# Mutating an antibody Fv against a fibronectin type-III domain

The target is a fibronectin type-III domain-containing protein from cartilaginous fish (Chondrichthyes), possibly a single domain of it: HCYLTRLLFLHPEPPDTPTNVQLSVTSSTSLTVTFEEPLCVNSAIVTRYKVEWSCHKDFTPLCGVIIMHNLSTLNCPITGLLTGKEYYIRVSAANMKGWGAPQASTPPFAAPSSE

The starting binder is an antibody Fv: VH: EVKLHQSGAELVNPGASVKISCKAPGYIFTDDFIEWVKQRPGHGLEWIGEILPEYGLTNYNEKFKDKATFTADTSSNTAYMQLSSLTSDDSAVYYCAKEEFRYWGQGTTVTVSS VL: DIELTQSPSSMYASLGERVTITCKASQDINNGLNWFQQKPGKSPKTLIYHTDKLADGVPSRFSGSGSGQDYSLIISSLEFEDMGIYYCLQLFSLNKTFGGGTKLELK

A model of the two together, with the target as the first chain:
Amino acid sequence: HCYLTRLLFLHPEPPDTPTNVQLSVTSSTSLTVTFEEPLCVNSAIVTRYKVEWSCHKDFTPLCGVIIMHNLSTLNCPITGLLTGKEYYIRVSAANMKGWGAPQASTPPFAAPSSE
Amino acid sequence: EVKLHQSGAELVNPGASVKISCKAPGYIFTDDFIEWVKQRPGHGLEWIGEILPEYGLTNYNEKFKDKATFTADTSSNTAYMQLSSLTSDDSAVYYCAKEEFRYWGQGTTVTVSS
Amino acid sequence: DIELTQSPSSMYASLGERVTITCKASQDINNGLNWFQQKPGKSPKTLIYHTDKLADGVPSRFSGSGSGQDYSLIISSLEFEDMGIYYCLQLFSLNKTFGGGTKLELK
């Protein structure tokens, strides 16, 4: 919930973190992350989301990035992954001022598996 | 109107390399992938791959991974594609694009002489 | 790779006619489909992104629709400047692929 004082700023800031970031296994080589809009967009419209994944919990190095421009469905398949390998996922939102802080998924990692 | 500006036409010898540049406005350069596309007459459009300049992260179409190498220079807002070991099959117009292909460069014609 | 099959490969149409061009994907691409127009000697120009979103500066006579594997580009009333080649592109998978194109000619 945004306070009215943020709406009075003449200087927009990047958005808050996305909410309800959920991670599921969708095949032997894919995971899917779903999420919801940030609570506060900080005086500018969200224009895109970034989904980052890594084999490391500190996300260094990244294994991949997807930039989502379609905001009507906040569902992001991540394909081409190694079966059995654990991946950490986080999601960030951006507006005209840039990228906000990322939100890690729940569960914090998953490994693609058969079935 | 957002415009991507590519380097000029190239006439090159077989076996040589060529490096094509693509310059984007700074406010959009680092925030999304720059895409590379090949077009030969009668062969339509082929996706070569992409680079995310902020991270230097690259994704290549497997068909082109031994042919193309992507780099980016964030200080000049310029992405590059190097094509190596050129053959006549590499003669084409090459495009860069950005923002899920919403903005395109003007194209760079590469002609590999016989 | 996801194959895109455009139909027809070429067509003739009269000014003012409603034109429909289709793009069929080999699997569900979850509305991750863009449409482009390319005129001779020019780079492609984006018409429609994400199935049905009209790109900035594109006339409202252009529209897109579809879901799953089946997508369409519609020109409600053909104008002279609409001649050219139309391409679809899927961006659902990491390895992006283009349709084979549809050449639109007057008469």
């Amino acid at each position: 919930h945004c306070y009215l004082t943020r709406l009075l700023f003449l200087h927009p800031e990047p958005p808050d973190t996305p909410t309800n970031v959920q991670l599921s296994v969708t095949s032997s080589t894919s995971l899917t992350v779903t999420f919801e809009e940030p609570l506060c967009v900080n005086s500018a419209i969200v224009t895109r989301y970034k989904v980052e994944w890594s084999c490391h919990k500190d996300f260094t190095p990244l294994c991949g990035v997807i930039i989502m421009h379609n905001l009507s469905t906040l569902n992001c398949p991540i394909t081409g992954l190694l079966t059995g390998k654990e991946y950490y996922i986080r999601v960030s939102a951006a507006n005209m001022k840039g990228w906000g802080a990322p939100q890690a998924s729940t569960p914090p990692f998953a490994a693609p598996s058969s079935e | 109107e957002v415009k991507l500006h590519q380097s000029g036409a190239e006439l090159v010898n077989p076996g040589a390399s060529v490096k094509i540049s693509c310059k984007a406005p700074g406010y959009i350069f680092t925030d999304d992938f720059i895409e590379w596309v090949k077009q030969r007459p009668g062969h339509g459009l082929e996706w070569i791959g992409e680079i995310l300049p902020e991270y230097g992260l690259t994704n290549y179409n497997e068909k082109f991974k031994d042919k193309a190498t992507f780099t980016a220079d964030t200080s000049s807002n310029t992405a590059y594609m190097q094509l190596s070991s050129l053959t006549s099959d590499d003669s084409a117009v090459y495009y860069c694009a950005k923002e899920e292909f919403r903005y395109w460069g003007q194209g760079t014609t590469v002609t590999v002489s016989s | 790779d996801i194959e895109l099959t455009q139909s027809p490969s070429s067509m003739y149409a009269s000014l003012g006619e409603r034109v429909t061009i289709t793009c069929k994907a080999s699997q569900d691409i979850n509305n991750g489909l863009n449409w482009f127009q390319q005129k001779p000697g020019k780079s492609p120009k984006t018409l429609i992104y994400h199935t049905d979103k009209l790109a900035d500066g594109v006339p409202s006579r252009f529209s897109g629709s579809g879901s799953g594997q089946d997508y369409s580009l519609i020109i409600s009333s053909l104008e002279f400047e609409d001649m050219g080649i139309y391409y679809c592109l899927q961006l659902f998978s990491l390895n992006k692929t283009f349709g084979g194109g549809t050449k639109l000619e007057l008469k």

Binder residues carry the prefix H: (heavy chain) or L: (light chain), and target residues carry none. Numbering runs sequentially along each chain and follows no antibody scheme.

The site combines charged strand residues (R48, K50, E52), a nonpolar stretch (L62, G64, V65, I67) and a polar loop (H69, N70). The heavy chain makes most of the starting contacts. Structures and outcomes alike are computed predictions, and none has been measured. Each mutant is compared with the parent sequence, meaning the best design up to that point.

## H:I28T/H:Y55K

With H:I28T/H:Y55K, predicted binding is reduced, and the complex cannot be placed reliably. H:I28 in CDR-H1 has no steady target contact, whereas H:Y55 in CDR-H2 hydrogen-bonds to K50 and E52 and rests against L62. Lysine might be repelled by K50, although the two mutations cannot be separated.

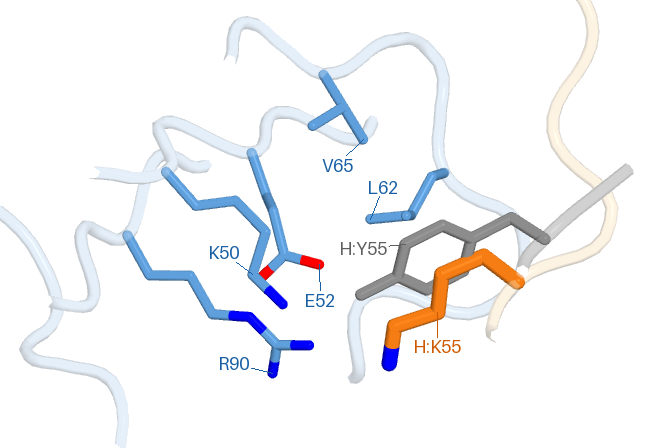
H:Y55K near K50, E52 and L62, with the old side chain gray, the new one orange and target residues blue. Dashes in these pictures mark polar contacts in a single prediction; the description keeps to bonds found in a majority of the models.

## H:D32N/H:R102T

H:D32N/H:R102T is a much poorer predicted binder, with no dependable binding mode. H:D32 in CDR-H1 lies against I67 and hydrogen-bonds to H69, which H:R102 in CDR-H3 only grazes. Asparagine keeps the shape of aspartate but not its charge, which may matter here, though either mutation could be responsible.

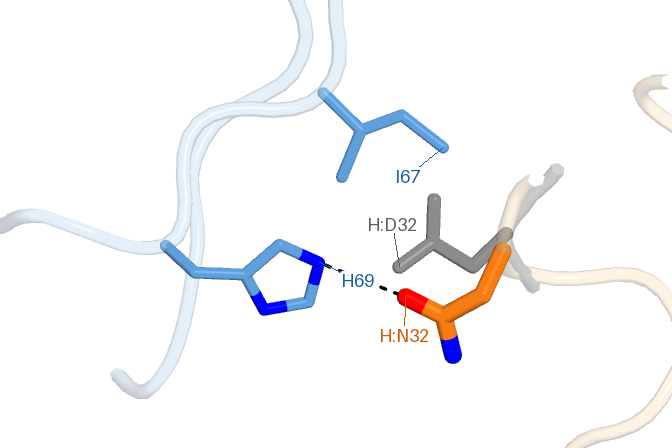
H:D32N beside I67 and H69.

## H:L52W/H:Y55R

H:L52W/H:Y55R comes out far behind in the prediction, and its docking is uncertain. In the parent, H:L52 in CDR-H2 packs against V65. Tryptophan may crowd that contact, while arginine at H:55 would put a positive charge near K50.

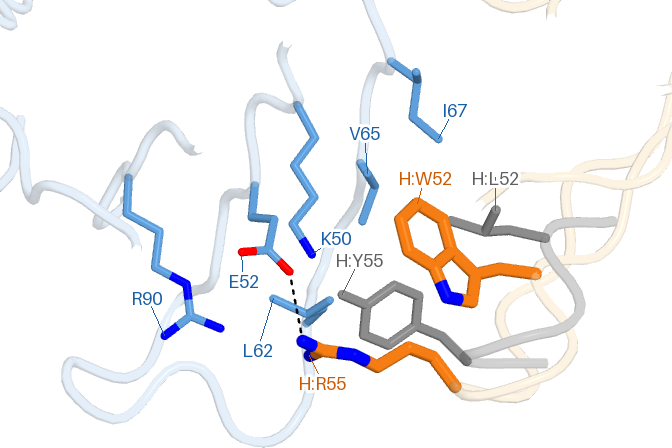
H:L52W/H:Y55R with K50, E52, L62, V65 and I67.

## H:D32R/H:L57N

H:D32R/H:L57N is expected to reduce affinity sharply and yields no trustworthy complex. Arginine reverses the charge of the residue bonded to H69, not far from R48. Asparagine makes H:57 in CDR-H2 polar where leucine covered G64 and V65. Both are plausible costs.

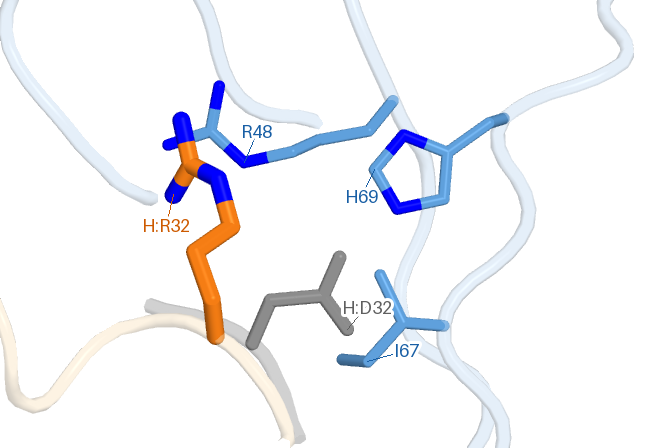
H:D32R laid onto the parent's pose, with R48, I67 and H69.

## H:E100I

H:E100I leaves predicted binding essentially unchanged. Isoleucine at this CDR-H3 position leans on H69 as glutamate did, suggesting that the contact needs no charge. Elsewhere, R48 gains a backbone hydrogen bond from H:D31 and a salt bridge from H:D32, without net benefit. The mutation is not kept.

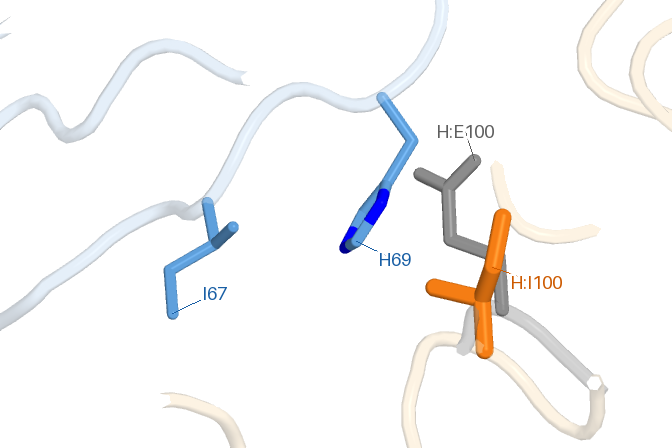
H:E100I next to I67 and H69.

## H:L52Y/H:E100K

For H:L52Y/H:E100K, predicted binding is greatly reduced, and no clear pose emerges. A large aromatic again replaces the leucine against V65, and lysine brings positive charge toward H69. Tolerance of isoleucine at H:100 need not extend to lysine, so both mutations remain suspects.

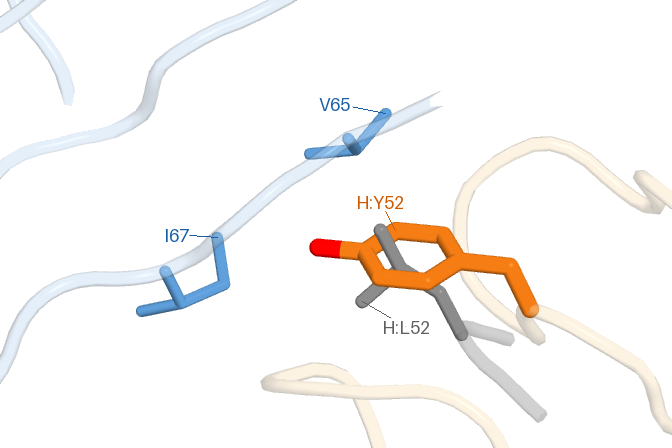
H:L52Y beside V65 and I67.

## H:E99H/L:H50S

H:E99H/L:H50S is a poorer predicted binder whose orientation is unresolved. H:E99 in CDR-H3 only brushes H69, but L:H50 in CDR-L2 packs against both H69 and N70. Serine may be too short to cover this loop, and losing the acid at H:99 could also contribute.

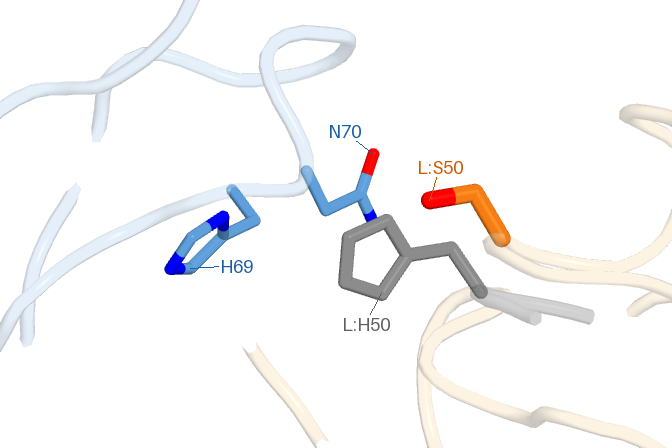
L:H50S facing H69 and N70.

## H:Y55E/H:E99P

H:Y55E/H:E99P comes out about level in the prediction, so the parent sequence stands. Glutamate gives up the tyrosine's contacts and sits close to the like charge of E52, while proline retains a marginal contact with H69. The contacts do not explain this tolerance, but it suggests that the tyrosine's hydrogen bonds are dispensable.

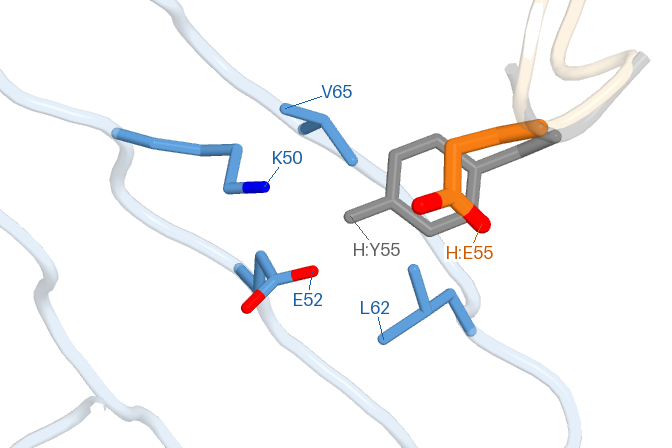
H:Y55E among K50, E52, L62 and V65.

## H:D31I/H:F33V

The CDR-H1 pair H:D31I/H:F33V is expected to reduce affinity, and the model finds no convincing complex. Isoleucine cannot reproduce the salt bridge from H:D31 to R48. Valine offers less surface than the phenylalanine ring that spans V65 and I67, so both polar and nonpolar contacts are at stake.

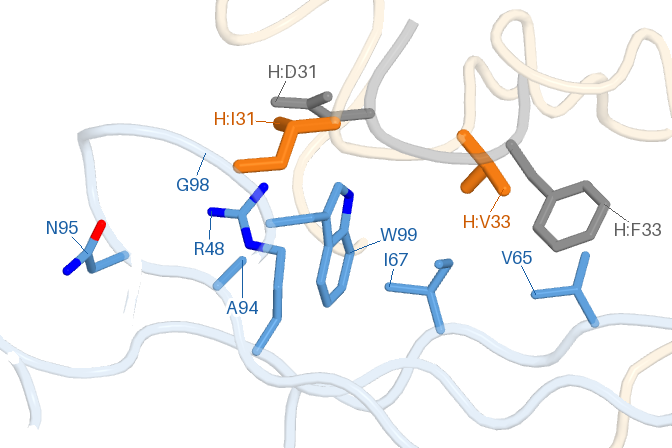
H:D31I/H:F33V with R48, V65, I67 and W99.

## H:E54W/H:Y55F

H:E54W/H:Y55F falls far behind in the prediction, with the Fv's position left in doubt. Tryptophan replaces a CDR-H2 acid in faint contact with K50, and phenylalanine lacks the tyrosine hydroxyl. Because the earlier mutant tolerated losing that tyrosine, added bulk or lost charge at H:54 is a plausible but untested cause.

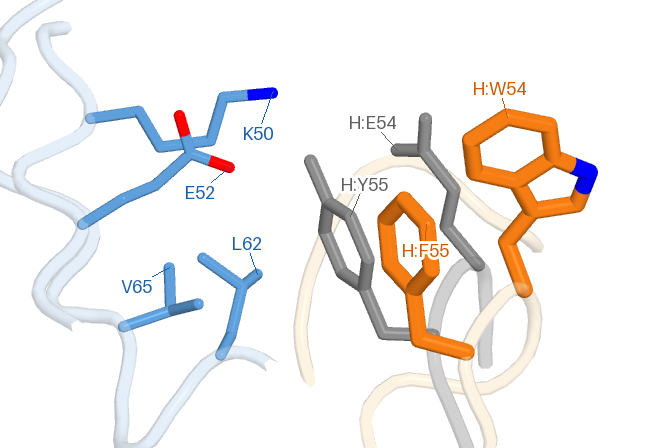
H:E54W/H:Y55F laid onto the parent's pose, with K50, E52, L62 and V65.

## H:D31W/H:R102L

Predicted binding drops steeply with H:D31W/H:R102L, and no reliable arrangement is found. H:R102 has only a glancing contact with H69 to lose. Tryptophan at H:31 removes the acid paired with R48, which looks the likelier cost, although this pair cannot establish it.

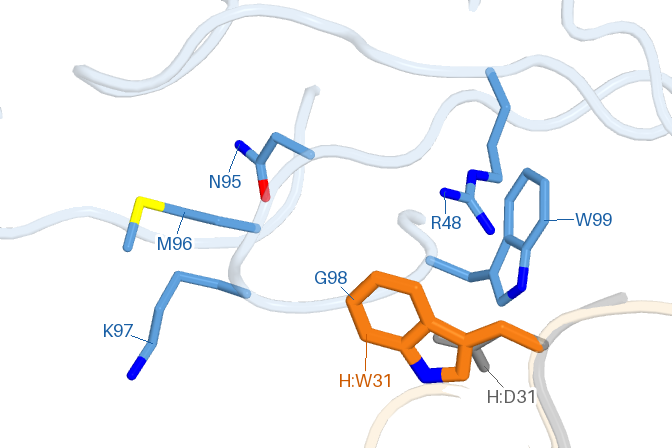
H:D31W near R48, G98 and W99.

## H:D31Y

H:D31Y alone makes a much poorer predicted binder, also without a credible pose. This isolates the position. Isoleucine, tryptophan and tyrosine all remove the charge and add bulk, so a small acid facing R48 appears important, whether for its salt bridge, its fit or both.

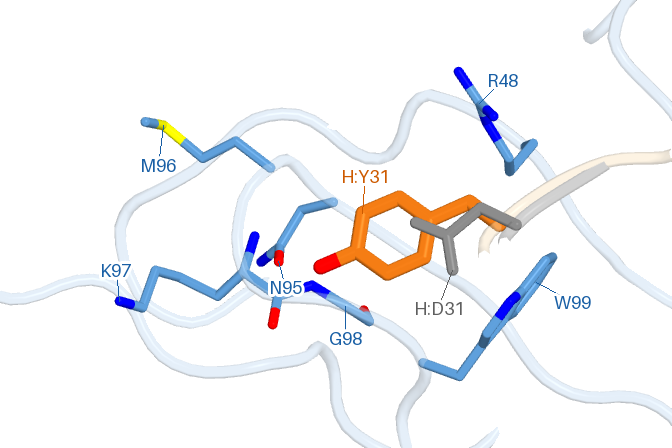
H:D31Y near R48, G98 and W99.

## H:L57Y/L:L94R

With H:L57Y/L:L94R, predicted binding is improved, and this mutant becomes the parent sequence. Tyrosine lies against G64, where leucine touched G64 and V65. Lacking a side chain, glycine leaves room for a flat ring. In CDR-L3, L:L94 had no steady contact, whereas arginine reaches W53. The H:D31 backbone also gains a hydrogen bond to R48. Either mutation could supply the benefit.

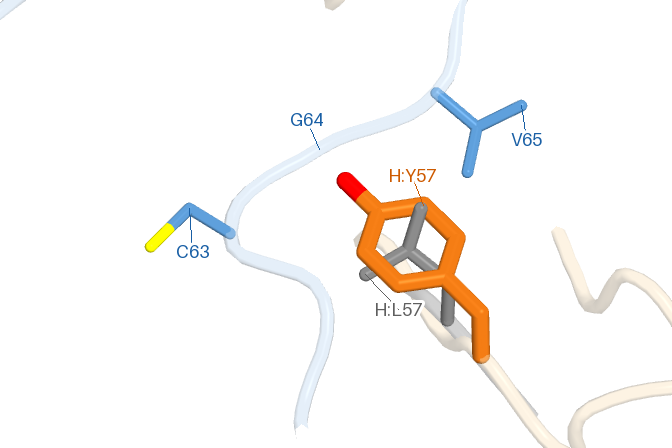
H:L57Y alongside C63, G64 and V65.

## L:G32Y

L:G32Y is expected to reduce affinity severely and leaves the binding mode undefined. This CDR-L1 glycine has no steady target contact, so lost contacts offer no explanation. The ring may simply not fit, or the loop may need glycine's backbone freedom.

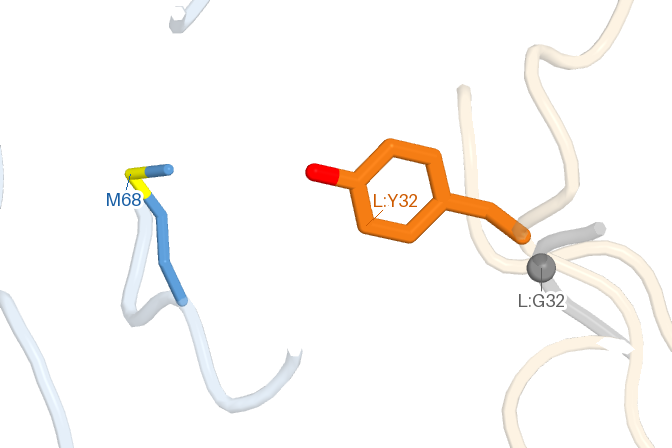
L:G32Y near M68.

## H:Y55I

H:Y55I comes out ahead in the prediction and is carried forward. The hydrogen bonds to K50 and E52 disappear, and isoleucine only skims E52, L62 and V65. Meanwhile H:E54 settles against W99, and H:L52 loses its contact with V65. A smaller side chain may let CDR-H2 seat differently, which is compatible with the earlier tolerance of glutamate.

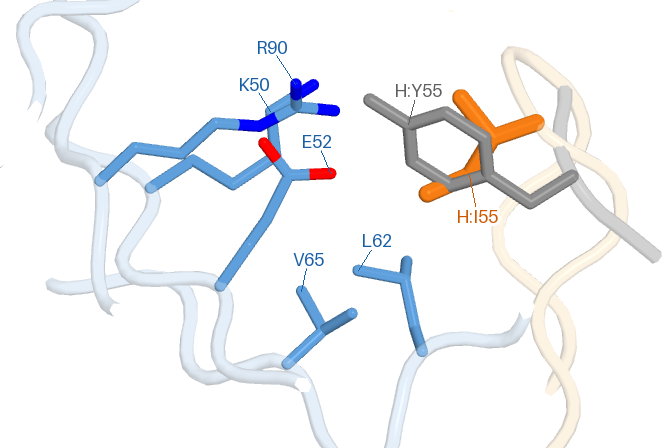
H:Y55I among K50, E52, L62 and V65.

## H:I28G/L:R94P

H:I28G/L:R94P is a better predicted binder and becomes the new parent sequence. Neither residue at H:28 holds a target contact. Proline at L:94 packs against W53 and I66, as arginine does in the preceding design, so this contact needs no charge. H:Y57 also gains a contact with L62. Altered loop shape or stiffness might explain the gain, but neither mutation can be credited alone.

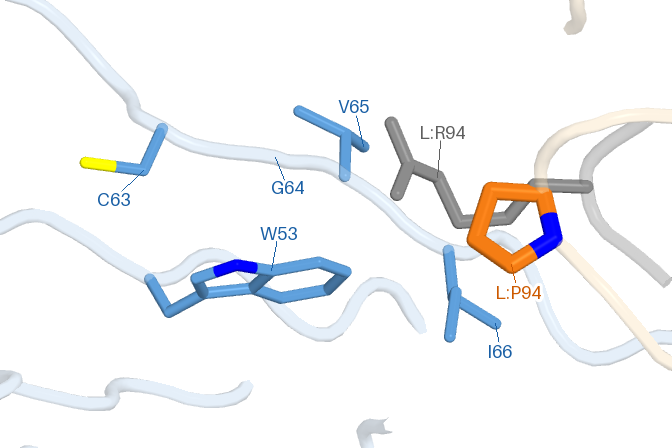
L:R94P with W53, V65 and I66.

## H:Y57L

Under the reversion H:Y57L, predicted binding is strongly reduced. Leucine keeps G64 and V65 but misses L62. The contacts of H:D31 and H:E54 with W99 are lost, and H:L52 shifts from I67 to V65. New H:D32 contacts with R48 and I67 do not compensate. Tyrosine therefore matters in this background, perhaps by setting the position of the whole interface, and it is retained.

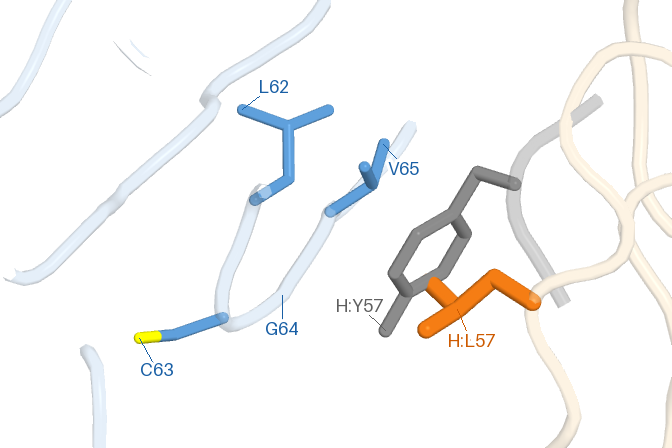
H:Y57L beside L62, G64 and V65.

## H:F33M/L:H50L

H:F33M/L:H50L comes out behind in the prediction and is not kept. Methionine still touches V65 and I67, though a flexible chain may fit less well than a ring. Leucine at L:50 keeps N70 but loses H69, and a new contact between H:Y27 and M96 does not make up the difference. Either mutation could carry the cost.

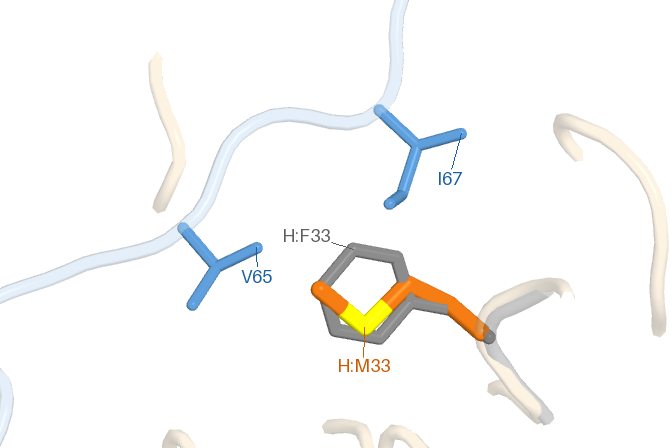
H:F33M against V65 and I67.

## The resulting design

The best design carries H:I28G/H:Y55I/H:L57Y/L:L94P. It is a far better predicted binder than the starting Fv, and its interface is modelled with confidence.

Its sequence is: VH: EVKLHQSGAELVNPGASVKISCKAPGYGFTDDFIEWVKQRPGHGLEWIGEILPEIGYTNYNEKFKDKATFTADTSSNTAYMQLSSLTSDDSAVYYCAKEEFRYWGQGTTVTVSS VL: DIELTQSPSSMYASLGERVTITCKASQDINNGLNWFQQKPGKSPKTLIYHTDKLADGVPSRFSGSGSGQDYSLIISSLEFEDMGIYYCLQLFSPNKTFGGGTKLELK

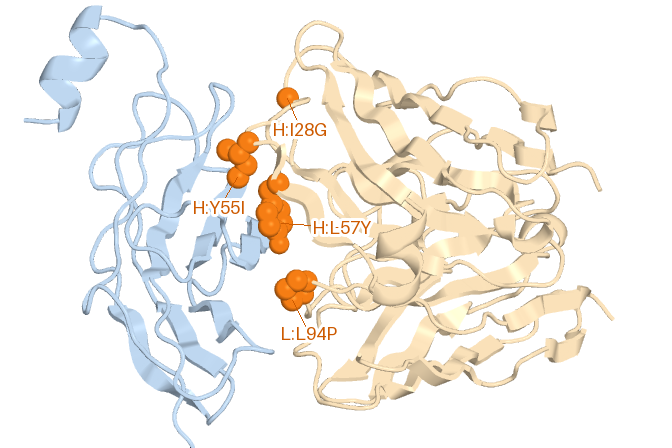
The whole complex, with the target pale blue, the binder pale orange and side chains that differ from the start as orange spheres.

## What the predictions favor against this target

The predictions favor acids facing the target's basic residues. The strongest evidence is for H:D31, which forms a salt bridge to R48 and a backbone hydrogen bond to W99. In the final model H:E99 also pairs with R48, and H:E54 pairs with K50 while resting on W99.

Over the nonpolar stretch they favor tyrosine at H:57, covering L62, G64 and V65, beside a modest side chain such as isoleucine at H:55, where hydrogen bonds appear unnecessary. H:F33 spans V65 and I67, and H:L52 meets I67. The light chain extends this packing, with L:P94 on W53 and I66 and L:F92 on P77.

At the polar loop, H:D32 and H:E100 hydrogen-bond to H69, and L:H50 covers H69 and N70. Of these, H:100 tolerated isoleucine in the starting design.

The clearest things to avoid are a large neutral residue at H:31, tyrosine at L:32 and a return to leucine at H:57. Aromatics at H:52 or H:54, basic residues at H:32, H:55 or H:100, and replacements of H:D32, H:F33 or L:H50 also accompany poorer predictions. Each of these was tested only alongside another mutation, so those warnings are provisional.